# Design review: a minibinder for a Chloroflexota DnaA N-terminal domain-containing protein

Target: MEKKLPKIWNDLLLEIEDKFLKEVLSDIERVNIGNMISTDVRMTFKTNESFKLFNLSIRNENSRRVIEKLFVDTFGKDISIVVDPPNNLND

Starting binder, 63 residues: NLLKGIDLESDNISFDDAVKITSIVPPNFAPVVIETIKQGEPKVIRRMKRIVKKFLPIVKKLQ

Co-folded model of the target and the binder:
Amino acid sequence: MEKKLPKIWNDLLLEIEDKFLKEVLSDIERVNIGNMISTDVRMTFKTNESFKLFNLSIRNENSRRVIEKLFVDTFGKDISIVVDPPNNLND
Amino acid sequence: NLLKGIDLESDNISFDDAVKITSIVPPNFAPVVIETIKQGEPKVIRRMKRIVKKFLPIVKKLQ
């Protein structure tokens, strides 16, 4: 079975200097990069725990700025970050 | 020793452990650690502790 993430996602992971963020974003099962009209970066986490940690990271101003800069540097401006929990939610 | 004695296996976190963890997490993500502890979800706290455990080889300097 192959769970190959897009090359651009692997490039993003290599650029992360913050080890906490790198570990959270390393727990991604699937990344879907949007259609021709929008640049949606949709991430499905492997665990509900990492999904919740990422949501807390986006909600806090300092970590949000780090994440937004990383994603803009990787995908360009006008991106939308969309996150999903794992397909089978763990309680 | 900041990291010695931190219970990385339990679903709970003491105040002393919380202080230690927030001191070694990158500053931009320290508020995330604090909020994780406040929400009190055991599995999320355990995941956070496991992530912090990977910092141990880097945090060798003692106070």

The site on the target was largely helical, with hydrophobic Phe20, Leu21, Leu53, Leu56 and Val66 among charged Asp18, Lys19, Glu23, Glu49 and Lys52. The binder met it with its second and third helices and neighbouring loops. All structures and effects here came from computed predictions, not measurements.

## 1. Pro26→Asp and Met48→Ala

In the binder, loop residue Pro26 rested on target Asp18, while Met48 in helix 3 grazed target Phe20 and Leu53. Following these mutations, the target was predicted to be bound far better, and this became the working design. Asp26 hydrogen-bonded to the backbone of target Lys19 and Phe20, plausibly outweighing repulsion from Asp18. Ala48 stayed marginal, but its contribution was not isolated.

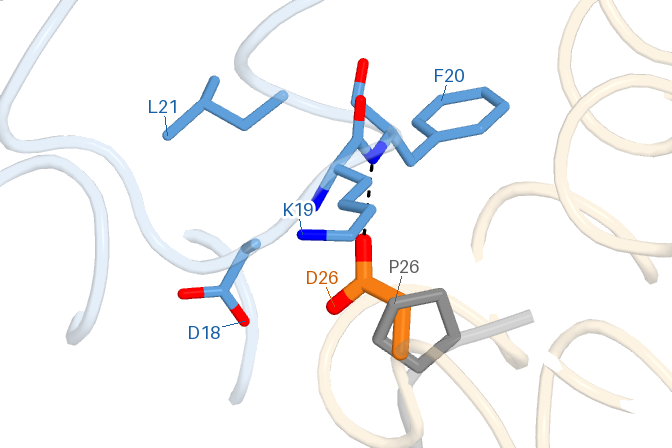
Pro26→Asp, with the old side chain gray, the new one orange and target Asp18, Lys19, Phe20 and Leu21 blue. These views use one predicted model apiece and draw its polar contacts as dashes; only those that persist from model to model count as bonds in the text.

## 2. Asp26→Asn and Val44→Glu

Asp26 held the target backbone, and Val44 in helix 3 touched target Glu49, Lys52 and Leu53. For predicted binding, the pair was roughly neutral and was not kept. Asn26 retained the backbone bonds and added a hydrogen bond to target Asp18. Glu44 left target Leu53 and took over binder Glu41's salt bridge to Lys52, so gains and losses may have cancelled.

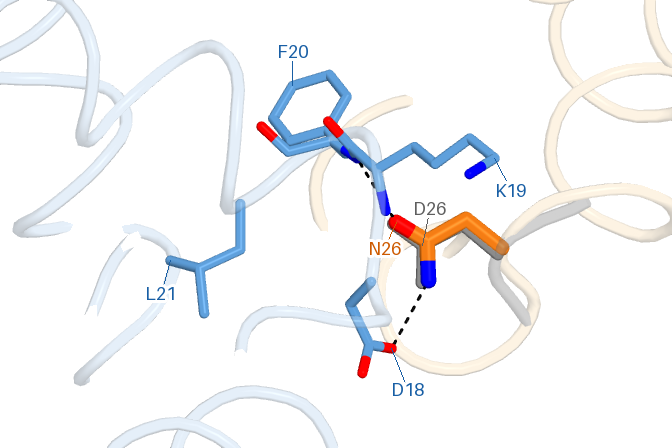
Asp26→Asn beside target Asp18, Lys19 and Phe20.

## 3. Asp26→Lys and Lys43→Asn

The backbone-bonding Asp26 changed alongside Lys43, which met target Glu49 from helix 3. Should the binder carry both mutations, its affinity was expected to fall sharply. Asn43 still reached Glu49, but Lys26 lost the backbone bonds, which probably mattered more than complementing the charge of target Asp18.

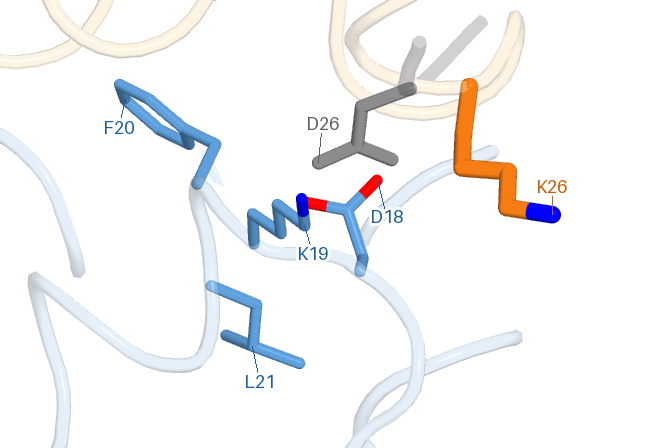
Asp26→Lys beside target Asp18, Lys19 and Phe20.

## 4. Glu35→Arg and Phe55→His

Glu35 in helix 2 hydrogen-bonded to target Asn60, and Phe55 in helix 3 lay against target Lys19 and Phe20. The modelled effect on binding was strongly negative. No reliable complex emerged to explain why, though polar histidine may have covered Phe20 poorly.

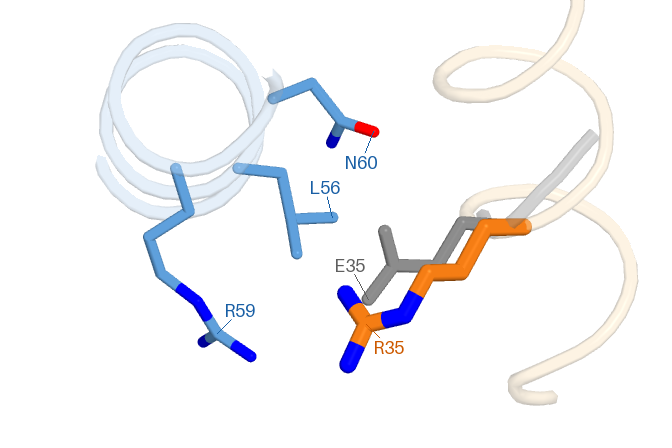
Glu35→Arg overlaid on the earlier pose, near target Leu56, Arg59 and Asn60.

## 5. Arg47→Lys and Ala48→Lys

Arg47 in helix 3 touched target Glu49 and Leu53 and hydrogen-bonded to target Ser50 and the Glu23 backbone. Ala48 skirted target Phe20 and Leu53. Compared with the working design, the mutations produced much looser predicted binding. The binder's placement became uncertain, perhaps because Lys48 brought bulk and charge to a hydrophobic patch.

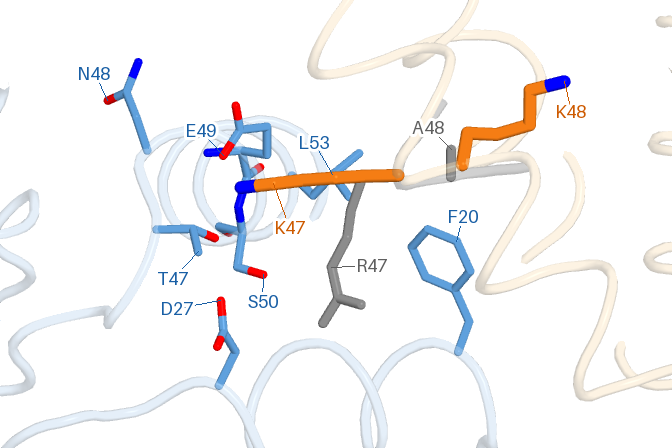
Arg47→Lys and Ala48→Lys overlaid on the earlier pose, near target Phe20, Glu49, Ser50 and Leu53.

## 6. Phe29→Asn and Val32→Tyr

In helix 2, Phe29 nestled among target Asp18, Phe20, Leu21, Ser57, Ser63, Val66 and Ile67, while Val32 met target Phe20, Leu56, Ser57 and Asn60. With these mutations, computed binding weakened greatly. No dependable arrangement was found; losing the ring at 29 or crowding position 32 could each have been responsible.

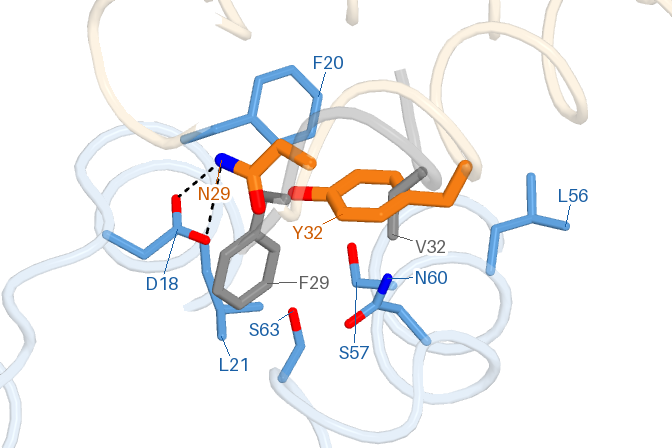
Phe29→Asn and Val32→Tyr among target Phe20, Leu21, Leu56 and Ser57.

## 7. Thr36→Glu and Val44→Ser

Thr36 in helix 2 touched target Leu53, as did Val44, which also met target Glu49 and Lys52. Following the mutations, the target was predicted to be bound far worse. The complex was unresolved, but a carboxylate and a small hydroxyl likely made poor neighbours for that leucine.

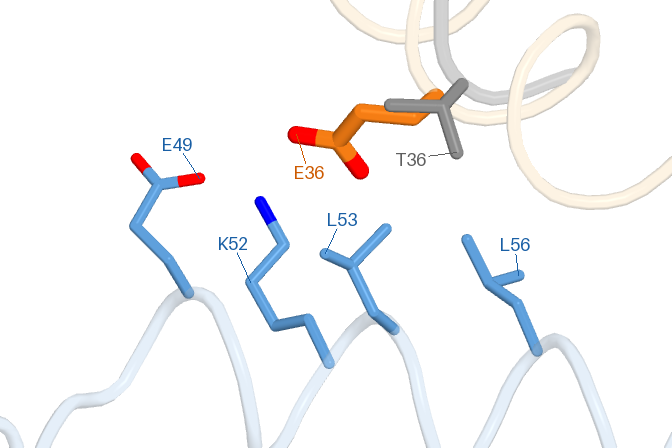
Thr36→Glu near target Glu49, Lys52, Leu53 and Leu56.

## 8. Asp26→Tyr and Phe29→His

Asp26 bonded to the target backbone beside Phe29's pocket, lined by target Phe20, Leu21 and Val66. For modelled binding, the mutations were about neutral, and the step 1 design stayed. Tyr26 hydrogen-bonded to the backbone of target Glu17 and Lys19. His29 preserved much of the packing and hydrogen-bonded to target Asp18 and Ser63, suggesting that a flat ring with polar partners could substitute.

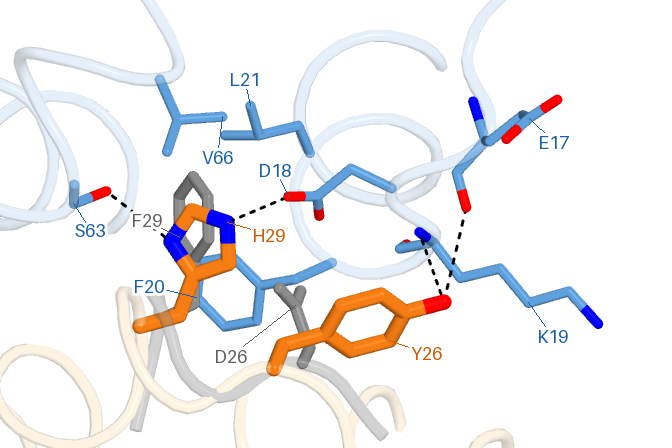
Asp26→Tyr and Phe29→His with target Glu17, Asp18, Lys19, Phe20 and Ser63.

## 9. Val25→Trp and Lys43→Asn

Val25 in helix 1 brushed target Lys19, and Lys43 touched target Glu49. Should the binder carry this pair, its affinity was expected to fall. Trp25 settled against Lys19 and Asn43 kept its contact, but hydrogen bonds from binder Asn28 to target Asp18 and from binder Arg47 to the target Glu23 backbone disappeared. The bulky indole may have shifted the fit, though Asn43 was also present in step 3.

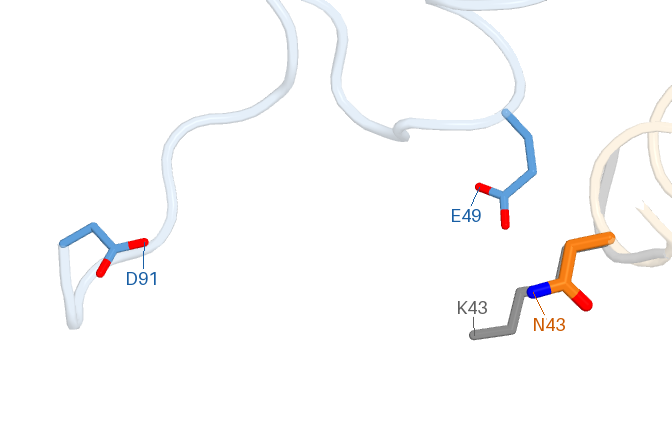
Lys43→Asn near target Glu49 and Asp91.

## 10. Glu41→Asp and Leu56→Lys

Loop residue Glu41 lay against target Lys52 in a salt bridge, while the binder's own Leu56, in helix 3, had no consistent target contact. Compared with the working design, the mutations produced tighter predicted binding, and both were carried forward. The shorter Asp41 kept the bridge, and binder Lys56 stayed off the interface. Elsewhere, binder Gln39 regained target Leu56, while Phe29 lost target Ser57 and Ile67. Such mixed shifts did not clearly explain the gain.

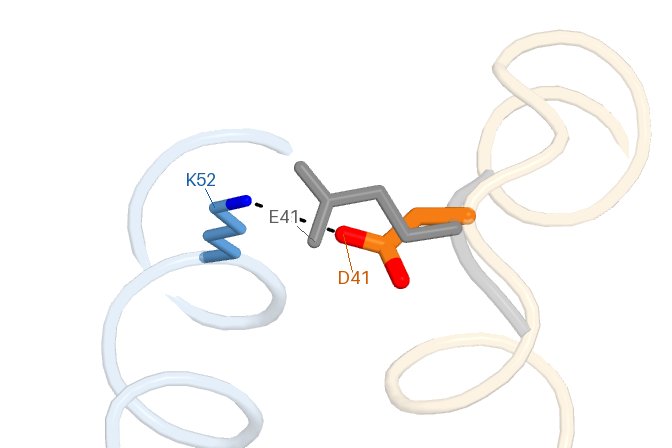
Glu41→Asp beside target Lys52.

## 11. Phe29→Gln and Ile51→His

Phe29 filled its pocket, and Ile51 in helix 3 touched target Phe20 and Glu23. The effect on computed binding was heavily negative. The binder could not be placed reliably, possibly because both mutations put polar groups against Phe20.

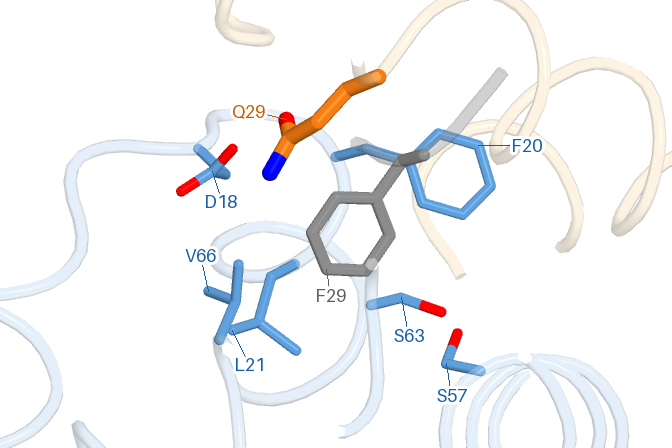
Phe29→Gln overlaid on the earlier pose, among target Phe20, Leu21 and Val66.

## 12. Asn28→Asp and Thr36→Ala

Asn28 in helix 2 leaned on target Asn62 and Val66, and Thr36 on target Leu53. With these mutations, predicted binding held about steady, and neither was kept. Asp28 retained its contacts despite nearby target Asp18, while Ala36 only skimmed target Leu53 and Leu56. Neither original side chain appeared essential.

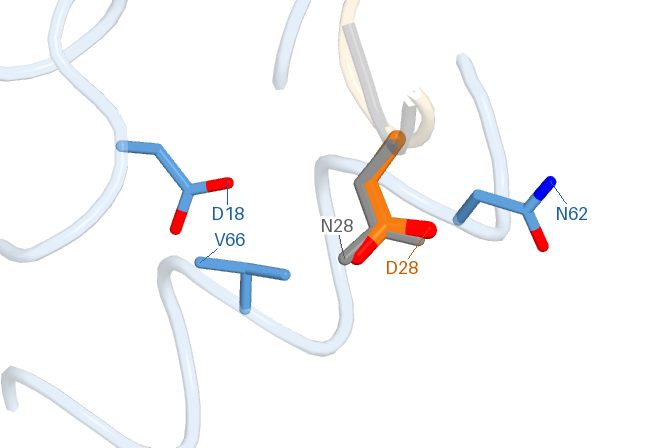
Asn28→Asp near target Asp18, Asn62 and Val66.

## 13. Phe29→Tyr and Ile51→Met

Phe29 and Ile51 both pressed against target Phe20. Following their replacement, the target was predicted to be bound less well. Tyr29 hydrogen-bonded to target Ser57 but lost Val66, while Met51 kept isoleucine's partners. The hydroxyl may have displaced the ring, or flexible methionine may have fitted less snugly.

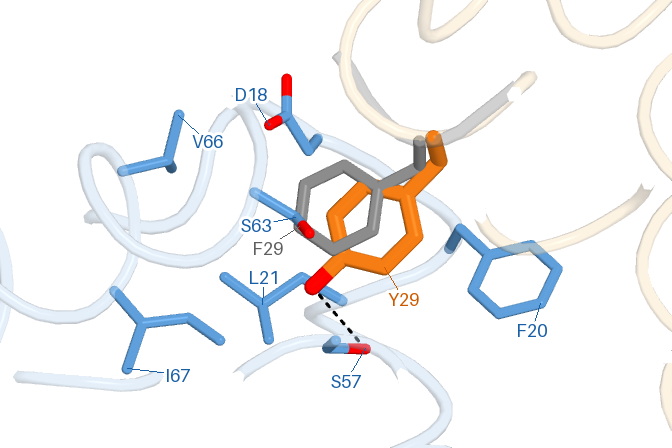
Phe29→Tyr among target Phe20, Leu21, Ser57 and Val66.

## 14. Ile6→Leu and Arg47→Lys

Loop residue Ile6 had no lasting target contact; Arg47 touched target Glu49 and Leu53 and hydrogen-bonded to Ser50. For computed binding, the pair was essentially neutral and was not adopted. Lys47 kept those contacts and added a salt bridge to target Asp27. This tolerance pointed to Lys48 as the likelier problem in step 5.

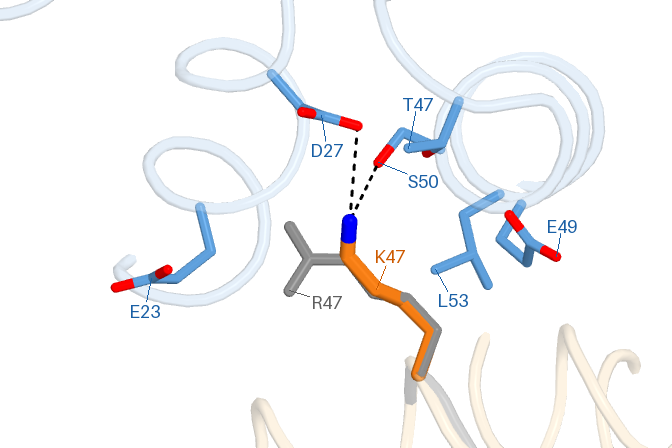
Arg47→Lys with target Asp27, Glu49, Ser50 and Leu53.

## 15. Asp26→Gln and Arg47→Pro

Asp26 bonded to the backbone of target Lys19 and Phe20, and Arg47 to target Ser50. Should the binder carry these mutations, its affinity was expected to drop steeply. Gln26 lost the Phe20 bond, and Pro47 touched only target Glu49. Proline, lacking a backbone amide hydrogen, probably also disturbed helix 3.

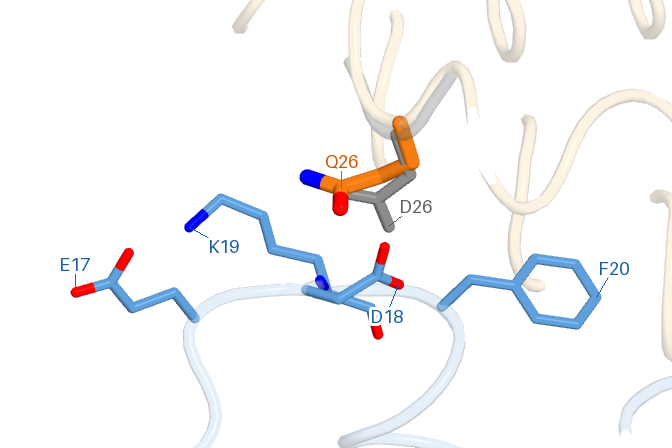
Asp26→Gln beside target Glu17, Asp18, Lys19 and Phe20.

## 16. Phe29→Asp and Phe55→Leu

Both binder rings touched target Phe20, with Phe55 also covering target Lys19. The predicted effect on binding was severely negative. No trustworthy complex formed, but a carboxylate in a largely hydrophobic pocket beside target Asp18 was a likely cause.

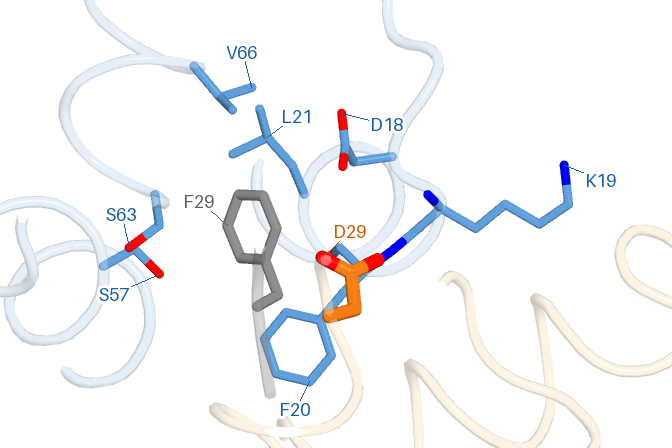
Phe29→Asp overlaid on the earlier pose, among target Asp18, Phe20 and Leu21.

## 17. Phe29→Val and Ile51→Val

Phe29 reached target Phe20, Leu21 and Val66, and Ile51 met target Phe20 and Glu23. Compared with the working design, the valines produced far looser modelled binding. The geometry was uncertain, but the result suggested that these positions needed size and shape beyond hydrophobicity alone.

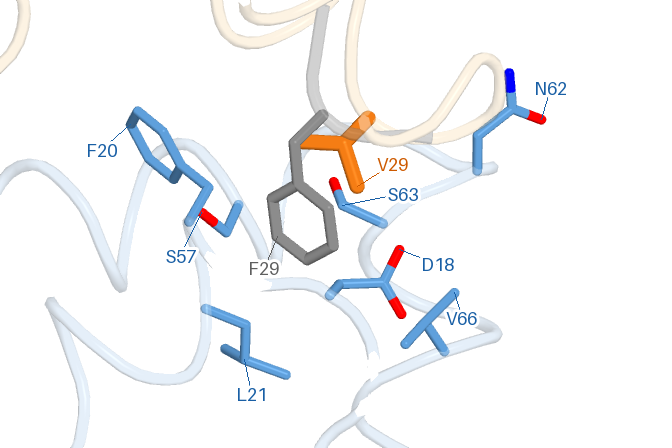
Phe29→Val overlaid on the earlier pose, among target Phe20, Leu21 and Val66.

## The final design and what the target wants

The best design came from step 10. It carried Pro26→Asp, Glu41→Asp, Met48→Ala and Leu56→Lys, and was predicted to bind far better than the start, with a confidently modelled interface.

Final binder: NLLKGIDLESDNISFDDAVKITSIVDPNFAPVVIETIKQGDPKVIRRAKRIVKKFKPIVKKLQ

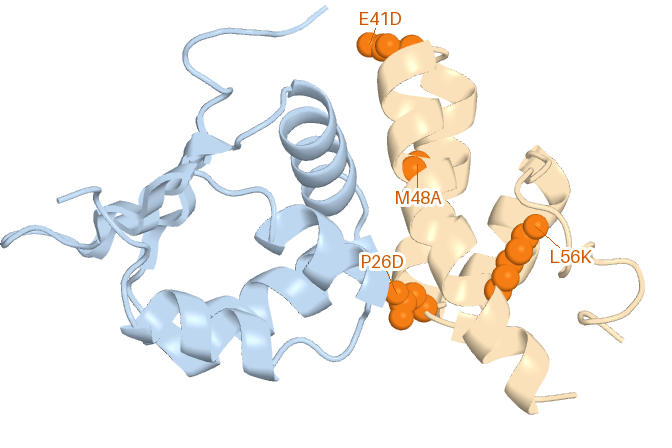
The final complex, with the target pale blue, the binder pale orange and side chains that differ from the start as orange spheres.

The predictions favored hydrophobic cover for target Phe20, supplied mainly by binder Phe29, Val32, Ile51 and Phe55. Position 29 suited a flat ring: phenylalanine, or histidine alongside Tyr26. Position 26 suited residues that hydrogen-bonded to the target backbone around Lys19, namely aspartate, asparagine or tyrosine. Around this core, the favored design set an acid at 41 against target Lys52, a long basic residue at 47 against target Glu49 and Ser50, and Lys54 against target Glu23, with small alanine at 48.

Because mutations came in pairs, the cautions remain inferences. The predictions disfavored non-aromatic residues at binder position 29, lysine at 26 or 48, proline at 47, glutamate at 36, possibly asparagine at 43, and smaller or more polar cover for target Phe20 at positions 51 and 55.